Reading a nanobody interface on an anti-sigma factor antagonist, one swap at a time

The target is an anti-sigma factor antagonist from Leptolyngbyaceae, a member of a family that helps bacteria control gene transcription by binding anti-sigma factors.

Target sequence: MVSANTTVQVLTPSGILDGTQAEEIRSQVDHALSAGATTLLMDLKDTTFVDSSGLGTLVSVLKKLRAQGGDMFVCSINPQVKMLFELTSMDQVFQIFKDREAFEISQ

The binder is a nanobody of 115 residues, numbered here straight along the chain rather than by an antibody scheme.

Starting binder sequence: QVQLQESGGGLVQAGGSLRLSCAASGSGVTLDFLTWYRQAPGKQREWVATMLIGDLAVYASSVEGRFTLSRDNAKNTVYLQMNSLKPEDTAVYYCNLFQGGGLYWGQGTQVTVSS

Structure prediction before any mutation:
């Protein structure tokens, strides 16, 4: 039996995470919250690059989740994304897992 | 070719307030991701707050609710308003900016909070 977890939703943006993806991500987050999600996982496995606008989108989502008593997590970041997070101190803002499996084990 | 200048530090009693400024100069400067750090004597540098795109900002848990970032794009300046200061806020405060593949630091400004 496959159990649906209505408190956790996973988003998997692909390619370049920039300002052009902000509306779609925000819409997906709003939908997840309306469906009762309290936890969001941003799985960046297929994300090759993040720019400053994309990073801002991730932070705005995190703040929205936390304002409603939930949380947002990140996993599967590549070396470019890791360096951006470290240089902007966003590695101290987000909790980051190696991959989706690591996140799921911790839950 | 970005230069950063902190100002506004000083001596203040516990519970008091200070406003720090980080003024950026150079061609093509953007204030997105301008970050404040602090370093107390004998301690590692500690992240304080980061200015994001627009008016979005994030704070370390130790300062959230007491410190507020704002920006004035016309002056290329980010402000750190520090309220309800505590002796443990005593440190040299630095701003930095990552832009164009380079990481730029200011010289630091001393904040001393007496009990």
């Amino acid at each position: 039996m496959v159990s649906a977890n209505t408190t956790v939703q996973v988003l998997t943006p692909s390619g370049i995470l920039d300002g052009t993806q902000a509306e779609e991500i925000r819409s997906q987050v709003d939908h997840a919250l309306s469906a009762g999600a309290t936890t969001l996982l941003m799985d960046l496995k297929d994300t090759t690059f993040v720019d400053s606008s994309g990073l801002g989108t991730l932070v705005s989502v995190l703040k929205k989740l936390r304002a409603q008593g939930g949380d947002m997590f990140v996993c599967s970041i590549n070396p470019q994304v890791k360096m951006l997070f470290e240089l902007t101190s966003m590695d101290q803002v987000f909790q980051i897992f190696k991959d989706r499996e690591a996140f799921e084990i911790s839950q | 070719q970005v230069q950063l200048q902190e100002s506004g530090g000083g001596l203040v009693q516990a519970g008091g307030s200070l406003r720090l400024s980080c003024a950026a100069s150079g061609s093509g400067v953007t204030l997105d991701f301008l970050t404040w750090y602090r370093q107390a004597p004998g301690k590692q540098r500690e992240w304080v707050a980061t200015m994001l795109i627009g008016d979005l900002a994030v704070y370390a848990s130790s300062v959230e609710g007491r410190f507020t970032l704002s920006r004035d794009n016309a002056k290329n300046t980010v402000y750190l308003q520090m309220n309800s200061l505590k002796p443990e806020d005593t440190a040299v405060y630095y701003c930095n900016l990552f832009q164009g593949g380079g990481l730029y630091w200011g010289q630091g400004t001393q904040v001393t909070v007496s009990s």

The site on the target is a patch built mostly from two helices. One contributes S52, S53, L55, G56, V59, S60 and K63, the other L84, L87, T88, M90, Q92 and V93, with S89 in a loop. It is largely greasy, with small polar residues among the hydrophobic ones and a positive charge at K63. Every structure and every outcome below is computed by a model, and no experiment has tested any of them. Each mutant is compared with the parent, meaning the best design so far. At the outset that is the starting binder, which the model cannot place on the target with any confidence.

The first mutant carries F to K at position 98, in CDR3. With no reliable placement for the parent, there is no telling what F98 touches. The swap is probably a worse binder by prediction, so the starting design remains the parent. The mutant has no trustworthy pose either, so the contacts can't explain the drop. Trading a greasy ring for a positive charge may simply suit a hydrophobic patch poorly.

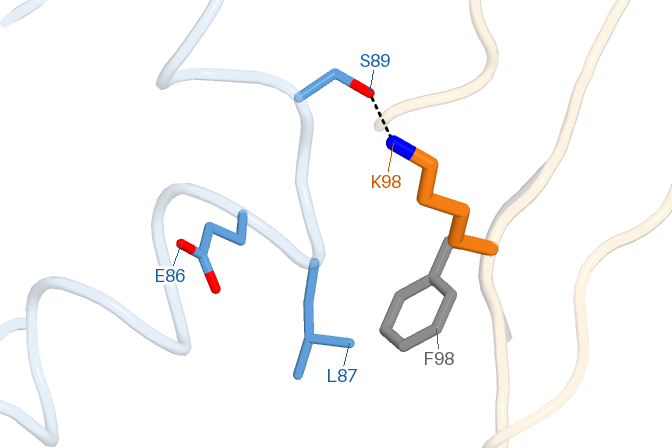
F to K at position 98 of the binder, with the old side chain gray, the new one orange and target residues E86, L87 and S89 blue. Only one of the repeated predictions is pictured each time, with dashes for its possible hydrogen bonds; the description keeps to bonds found in a majority of the models.

Next comes F to V at position 98, again replacing a phenylalanine whose partners are unknown. In the binder, this swap is predicted to weaken binding to the target, and the parent stays. Valine is hydrophobic, so loss of greasy character can't be the reason. It is much smaller than phenylalanine, which may matter, but once more there is no dependable pose to check that against.

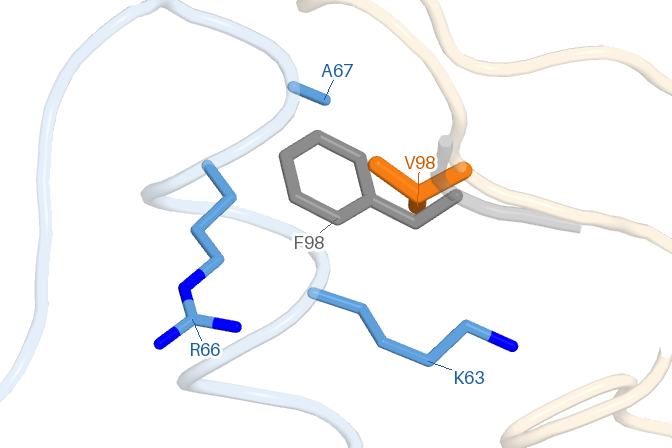
F to V at position 98 of the binder, shown with target residues K63, R66 and A67.

The third mutant has F to L at position 98, the same residue with the same unknown contacts. Placed in the parent, the swap is predicted to shift binding favorably, and by a large margin, so this mutant becomes the new parent. The model now settles on a pose in which L98 lies lightly against the target's L84 and T88. Leucine is greasy like phenylalanine and longer than valine, which may help, but so light a contact doesn't account for so large a gain.

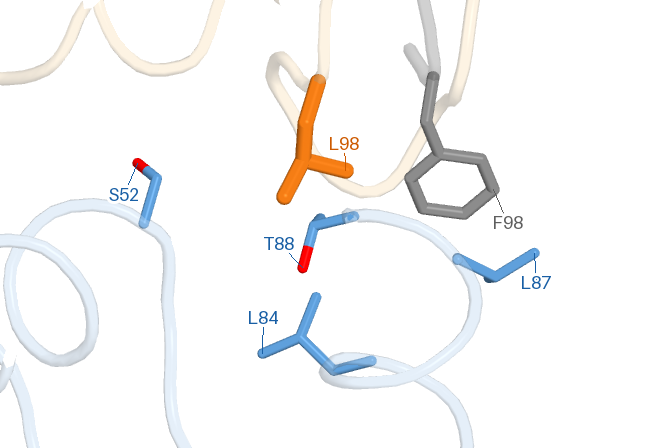
F to L at position 98 of the binder, shown with target residues S52, L84, L87 and T88.

Now N to L at position 96, also in CDR3. In the parent, N96 has no lasting contact with the target. The mutant is probably a worse binder, the model says, and it is not carried forward. L96 does find a greasy partner in the target's L87, and the binder's T50, L52 and I53 pick up contacts with T88, M90 and G56. In exchange, W47 lets go of the target's V93 and A57 loses its backbone hydrogen bond to K63. Those losses may outweigh the gains, though the contacts alone don't settle it.

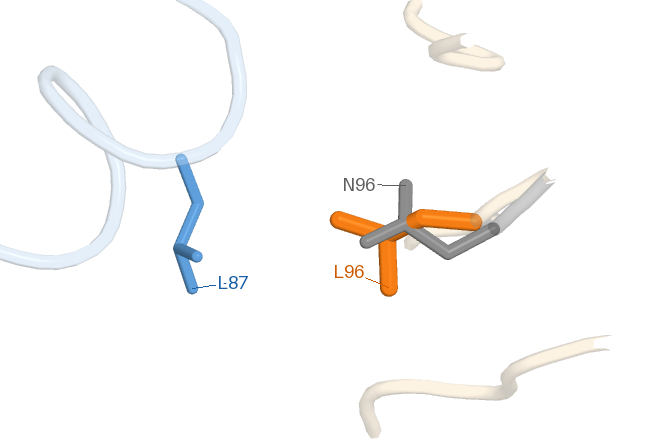
N to L at position 96 of the binder, shown with target residue L87.

L to W at position 56 moves to CDR2, where the parent's L56 rests on the target's V59, S60 and K63. This swap is predicted to leave binding to the target as is, and the parent is kept. W56 still covers V59 and K63 and adds L62. Around it, the binder's F33 and I53 gain contact with V59, and I53 also reaches S60, while F33 leaves S52, W47 leaves V93 and T50 leaves M90. Both side chains are large and hydrophobic, and the gains and losses appear roughly to cancel.

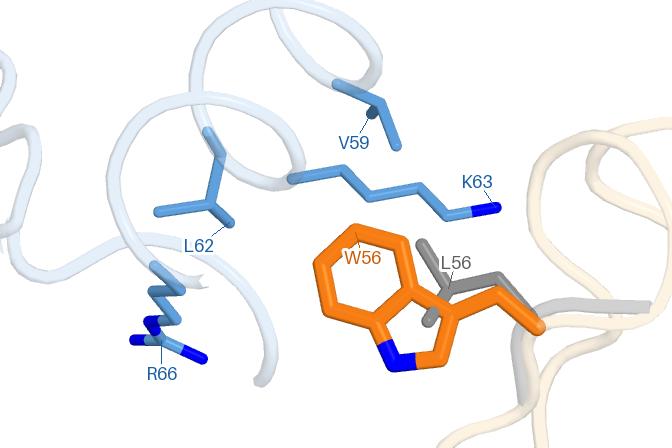
L to W at position 56 of the binder, shown with target residues V59, L62, K63 and R66.

The next mutant makes two swaps, F to L at position 33 in CDR1 and G to A at position 102 in CDR3. F33 sits against the target's S52 and L55, while G102 has no lasting contact. Placed together in the parent, they are predicted to shift binding favorably by a large margin, and the double mutant becomes the new parent. L33 keeps S52 and now meets T88, and the binder's L52 gains L55. A102 still touches nothing steadily. A less bulky side chain at 33 may let the surface settle closer, but the two swaps came together and their shares can't be separated.

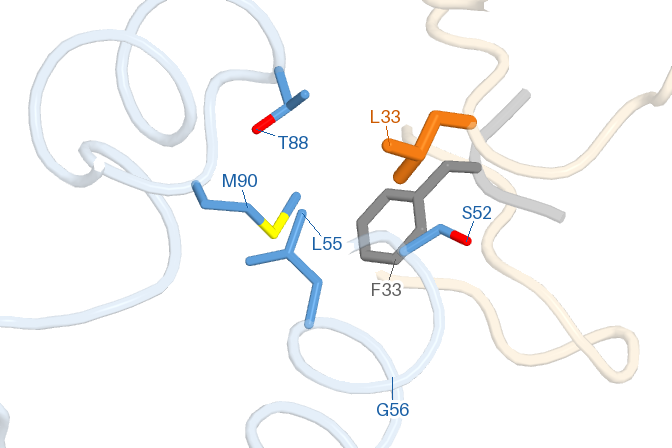
F to L at position 33 of the binder, shown with target residues S52, L55, G56, T88 and M90.

Two CDR3 swaps follow, L to T at position 98 and L to Y at position 103. In the parent, L98 lightly touches the target's L84, L87 and T88, and L103 just grazes L87. The pair is probably a much worse binder by prediction, and the parent stands. T98 keeps only T88, while Y103 makes fuller contact with L87. Threonine is shorter and more polar than leucine, which may cost contact with the leucines, but the tyrosine could be to blame just as well.

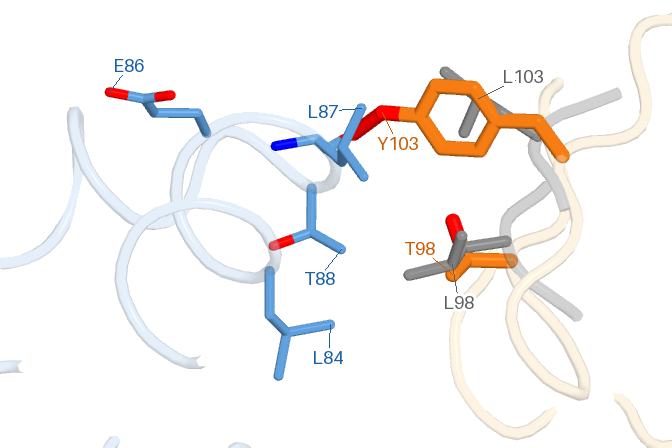
L to T at position 98 and L to Y at position 103 of the binder, shown with target residues L84, E86, L87 and T88.

Another double mutant combines L to V at position 56 with L to W at position 103. L56 covers the target's G56, V59 and S60, and L103 again only grazes L87. Together in the binder, these swaps are predicted to weaken binding to the target severely, so the parent is unchanged. V56 holds on to V59 alone, W103 sits more firmly on L87, and the binder's L52 gains G56. The shorter valine plausibly reaches less of the helix, yet its effect can't be told apart from the tryptophan's.

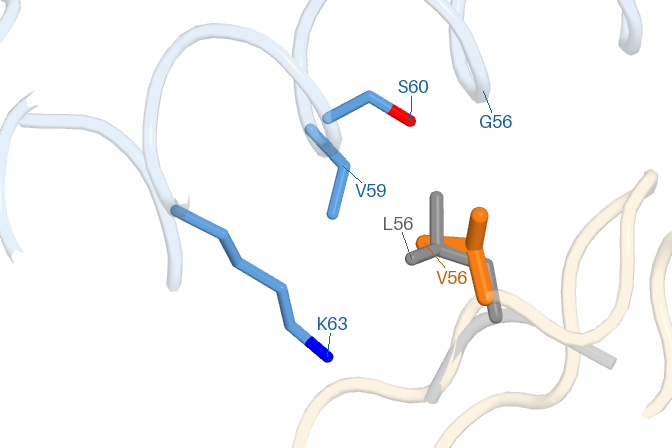
L to V at position 56 of the binder, shown with target residues G56, V59, S60 and K63.

L to I at position 52 is a subtle change in CDR2: the same atoms, branched differently. The parent's L52 lies on the target's L55 and V59. Placed in the parent, the swap is predicted to shift binding favorably, a plain gain though not a dramatic one, and this mutant becomes the new parent. I52 keeps both contacts and adds M90, while the binder's L56 gives up S60. The altered shape probably fits better between the two helices, at no cost in greasy character.

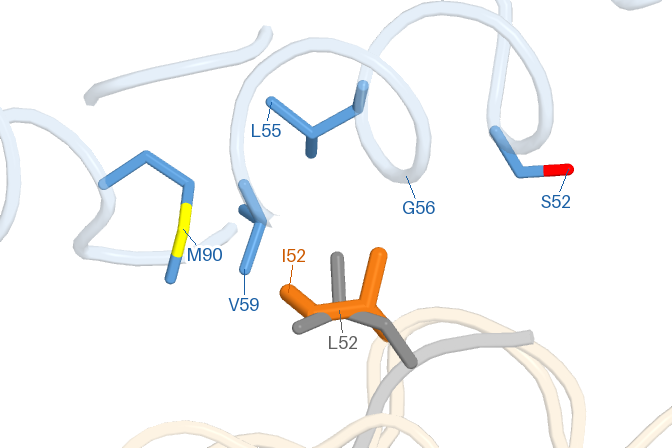
L to I at position 52 of the binder, shown with target residues S52, L55, G56, V59 and M90.

L to G at position 33 strips away a side chain that touches the target's S52 and T88. The mutant is probably a far worse binder, according to the model, and it is dropped. G33 makes no lasting contact, and the binder's T50 also loses its hydrogen bond to the backbone of T88. Since this is a single swap, the predicted loss belongs to the missing leucine, likely through the greasy contact it provided and the neighboring bond that went with it.

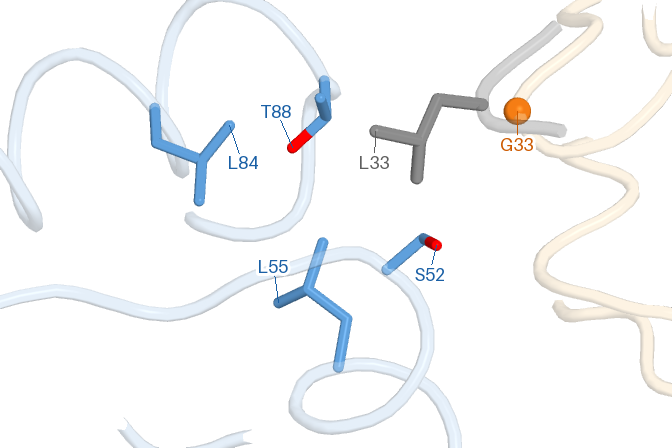
L to G at position 33 of the binder, shown with target residues S52, L55, L84 and T88.

T to V at position 35, also in CDR1, changes a residue that only brushes the target's T88. In the binder, it is predicted to leave binding to the target as is, and the parent stays in place. V35 sits more firmly on T88. Valine is nearly the same size as threonine but lacks its hydroxyl, so the small change in outcome suggests that this hydroxyl isn't doing much here.

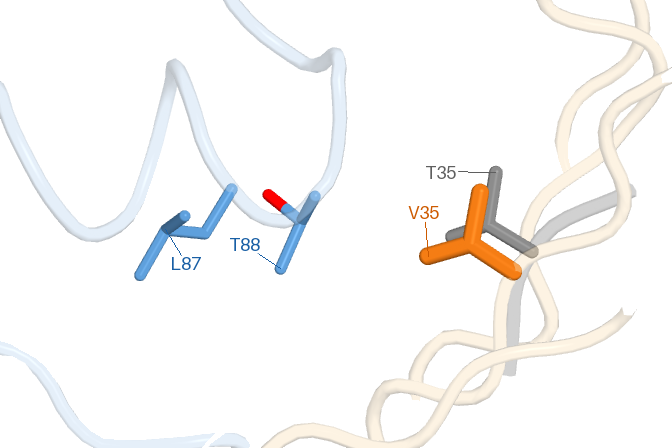
T to V at position 35 of the binder, shown with target residues L87 and T88.

V to D at position 58 brings a negative charge into CDR2. The parent's V58 nestles among the target's V59, M90 and V93. Placed in the parent, the swap is predicted to shift binding unfavorably, and it is not kept. D58 does form a salt bridge with K63 and stays near V93, and the binder's W47 gains M90, but the valine's contacts with V59 and M90 are gone. The likely reason is that one salt bridge doesn't repay putting a charge where a greasy side chain had greasy neighbors.

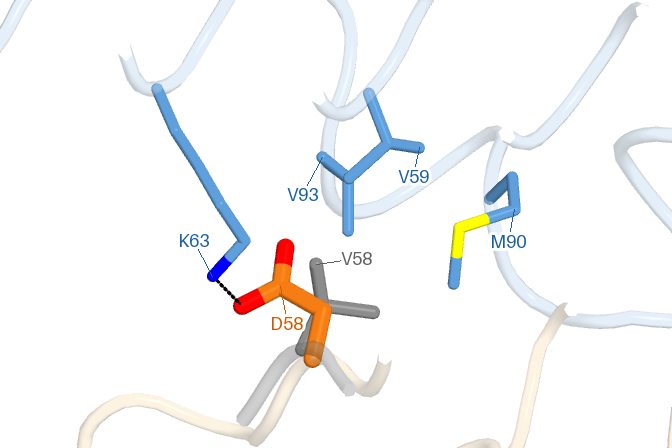
V to D at position 58 of the binder, shown with target residues V59, K63, M90 and V93.

The next mutant pairs T to H at position 35 with L to F at position 98. T35 brushes the target's T88, and L98 rests on L87. This is probably a much worse binder by prediction, and the parent remains. On paper the new residues do well: H35 hydrogen-bonds to the backbone of T88 and leans on its side, F98 spreads over L84, L87 and T88, and the binder's L103 gains L87. But L33 loses T88, and T50 loses its own hydrogen bond there. The larger side chains may be crowding out their neighbors, and which swap matters more is unclear.

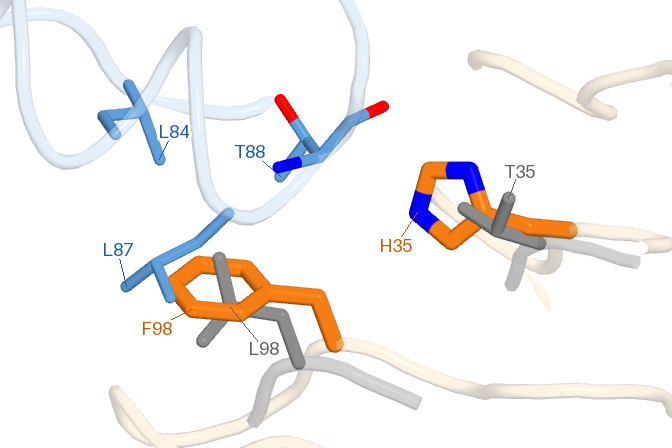
T to H at position 35 and L to F at position 98 of the binder, shown with target residues L84, L87 and T88.

L to Y at position 98 comes alone, replacing the same leucine on the target's L87. In the binder, it is predicted to leave binding to the target as is, so the parent is retained. Y98 covers L84, L87 and T88, while L33 again loses T88 and T50 loses its hydrogen bond. These are the very losses seen in the previous mutant, so they can't by themselves explain that large drop. Here the broad contact of the aromatic ring may make up for them.

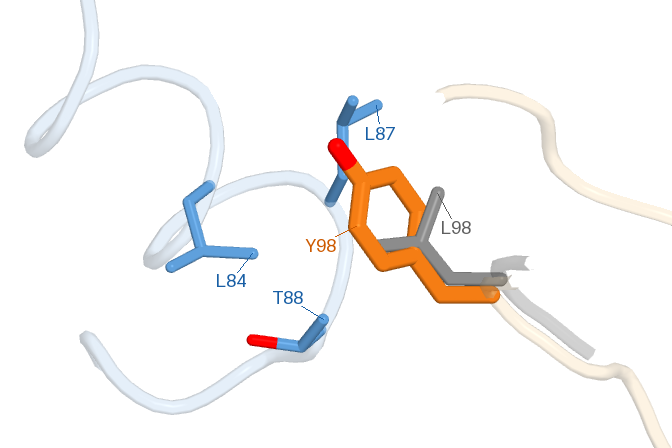
L to Y at position 98 of the binder, shown with target residues L84, L87 and T88.

Two glutamines arrive together, L to Q at position 33 and A to Q at position 57. L33 touches the target's S52 and T88, and A57 gives a backbone hydrogen bond to K63. Placed in the parent, the pair is predicted to shift binding unfavorably by a large margin, and the parent holds. Q57 keeps the backbone bond, and L56 gains S60. Q33 keeps T88 but not S52, and elsewhere T50 loses its hydrogen bond, I52 loses L55 and L98 loses L87. A polar side chain at 33 is a plausible cause, given the greasy surroundings, but Q57 isn't cleared.

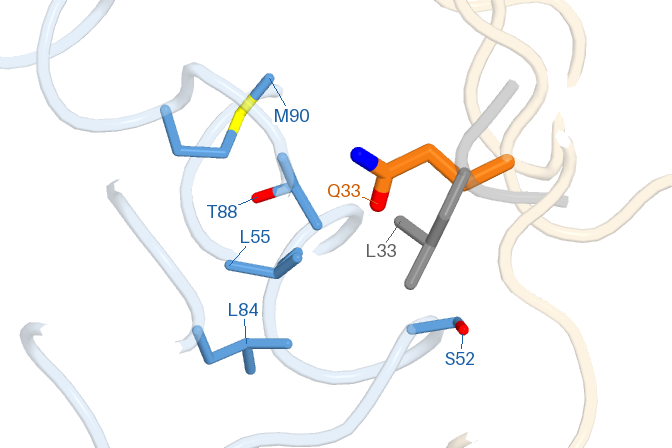
L to Q at position 33 of the binder, shown with target residues S52, L55, L84, T88 and M90.

I to T at position 53 alters a CDR2 residue that rests on the target's S53. The mutant is probably a neutral change, as modelled, and it is not carried forward. T53 makes only light contact with S52 and G56, while the binder's D32 gains a hydrogen bond to S52. The smaller, more polar threonine seems tolerable beside serines and a glycine, with the new bond perhaps offsetting the thinner contact.

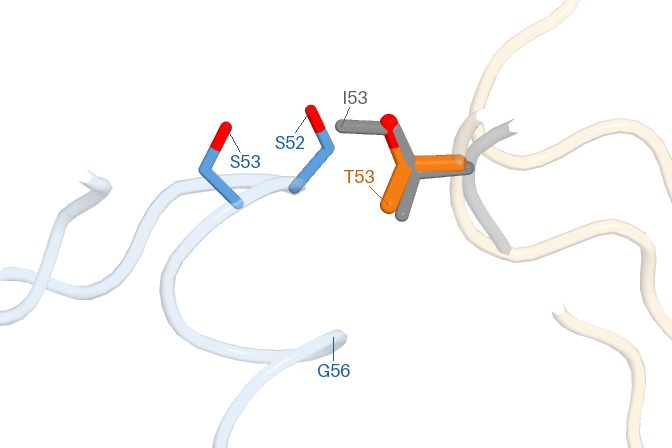
I to T at position 53 of the binder, shown with target residues S52, S53 and G56.

D to N at position 32 removes a negative charge from CDR1, at a residue that lightly touches the target's S52. In the binder, this swap is predicted to leave binding to the target as is, and the parent stays. N32 makes the same light contact. The charge evidently counts for little in the model, perhaps because its partner is an uncharged serine.

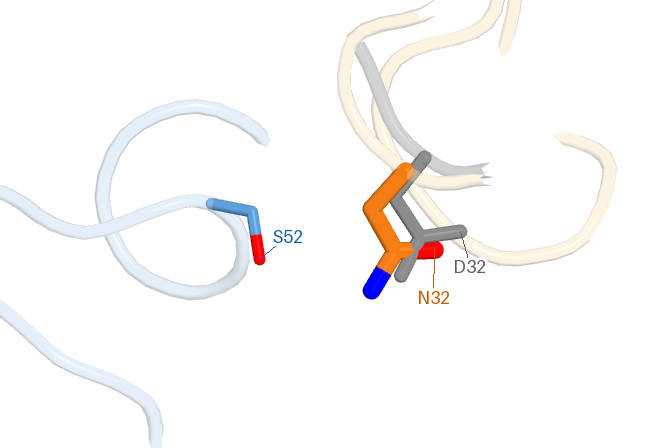
D to N at position 32 of the binder, shown with target residue S52.

Finally, L to M at position 33 joins I to K at position 52. L33 touches the target's S52 and T88, and I52 sits on L55, V59 and M90. Placed in the parent, the two are predicted to shift binding unfavorably by a large margin, so the parent is kept. The model no longer finds a pose it trusts, leaving no contacts to compare. A lysine's charge is a poor match for the greasy spot I52 occupied, which may be the main trouble, but the methionine's part is unknown.

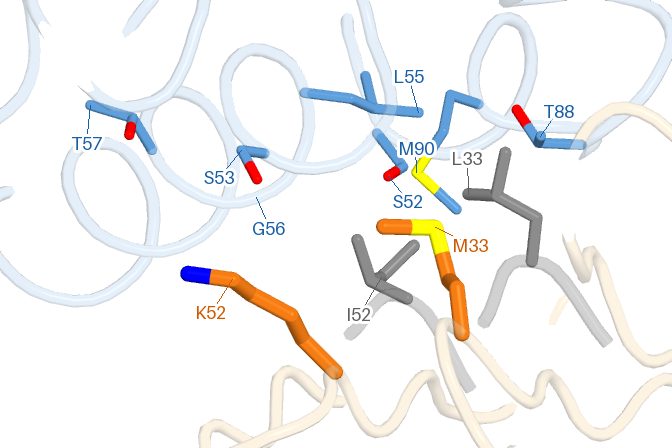
L to M at position 33 and I to K at position 52 of the binder, shown with target residues S52, S53, L55, G56, T57, T88 and M90.

The overall best is therefore the mutant that gained I52. It differs from the start by F to L at 98, F to L at 33, G to A at 102 and L to I at 52, and it is predicted to bind far better than the starting design, in a pose the model holds with confidence.

Final binder sequence: QVQLQESGGGLVQAGGSLRLSCAASGSGVTLDLLTWYRQAPGKQREWVATMIIGDLAVYASSVEGRFTLSRDNAKNTVYLQMNSLKPEDTAVYYCNLLQGGALYWGQGTQVTVSS

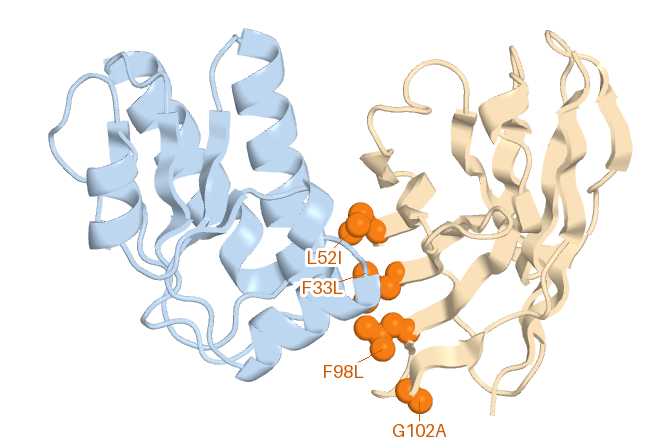
The whole final complex, with the target pale blue, the binder pale orange and the side chains that differ from the start shown as orange spheres.

What does this target want from a binder? The predictions favor a greasy CDR2 laid over the two helices. Position 52 favors isoleucine, which reaches the target's L55, V59 and M90; lysine there failed, though only alongside another swap. Position 58 favors valine among V59, M90 and V93, and an acid is best avoided even with K63 in reach. Position 56 favors a large hydrophobic side chain: leucine and tryptophan come out level, while valine did badly only in company. Nearby, W47 covers S89, Q92 and V93.

Position 33 favors leucine against S52 and T88. Losing the side chain is costly, and glutamine and methionine appeared only in mutants that fell far behind, each with a second swap. Position 98 favors leucine on L87, with tyrosine an equal alternative; lysine and valine fell short in the starting design, and threonine and phenylalanine did so in later pairs.

Polar contacts support this greasy core: T50's side chain bonds to the backbone of T88, Y37 bonds to S89, and A57's backbone bonds to K63. Positions 32, 35 and 53 tolerate modest changes, so they offer room to adjust other properties. Leucine at 96 is best avoided, despite the contact it makes. Bulky aromatics at 103 deserve caution, since both were tried only in pairs that did far worse, and the value of alanine at 102 remains open. The broader lesson is that a new contact is not a gain in itself: what the neighbors give up counts too.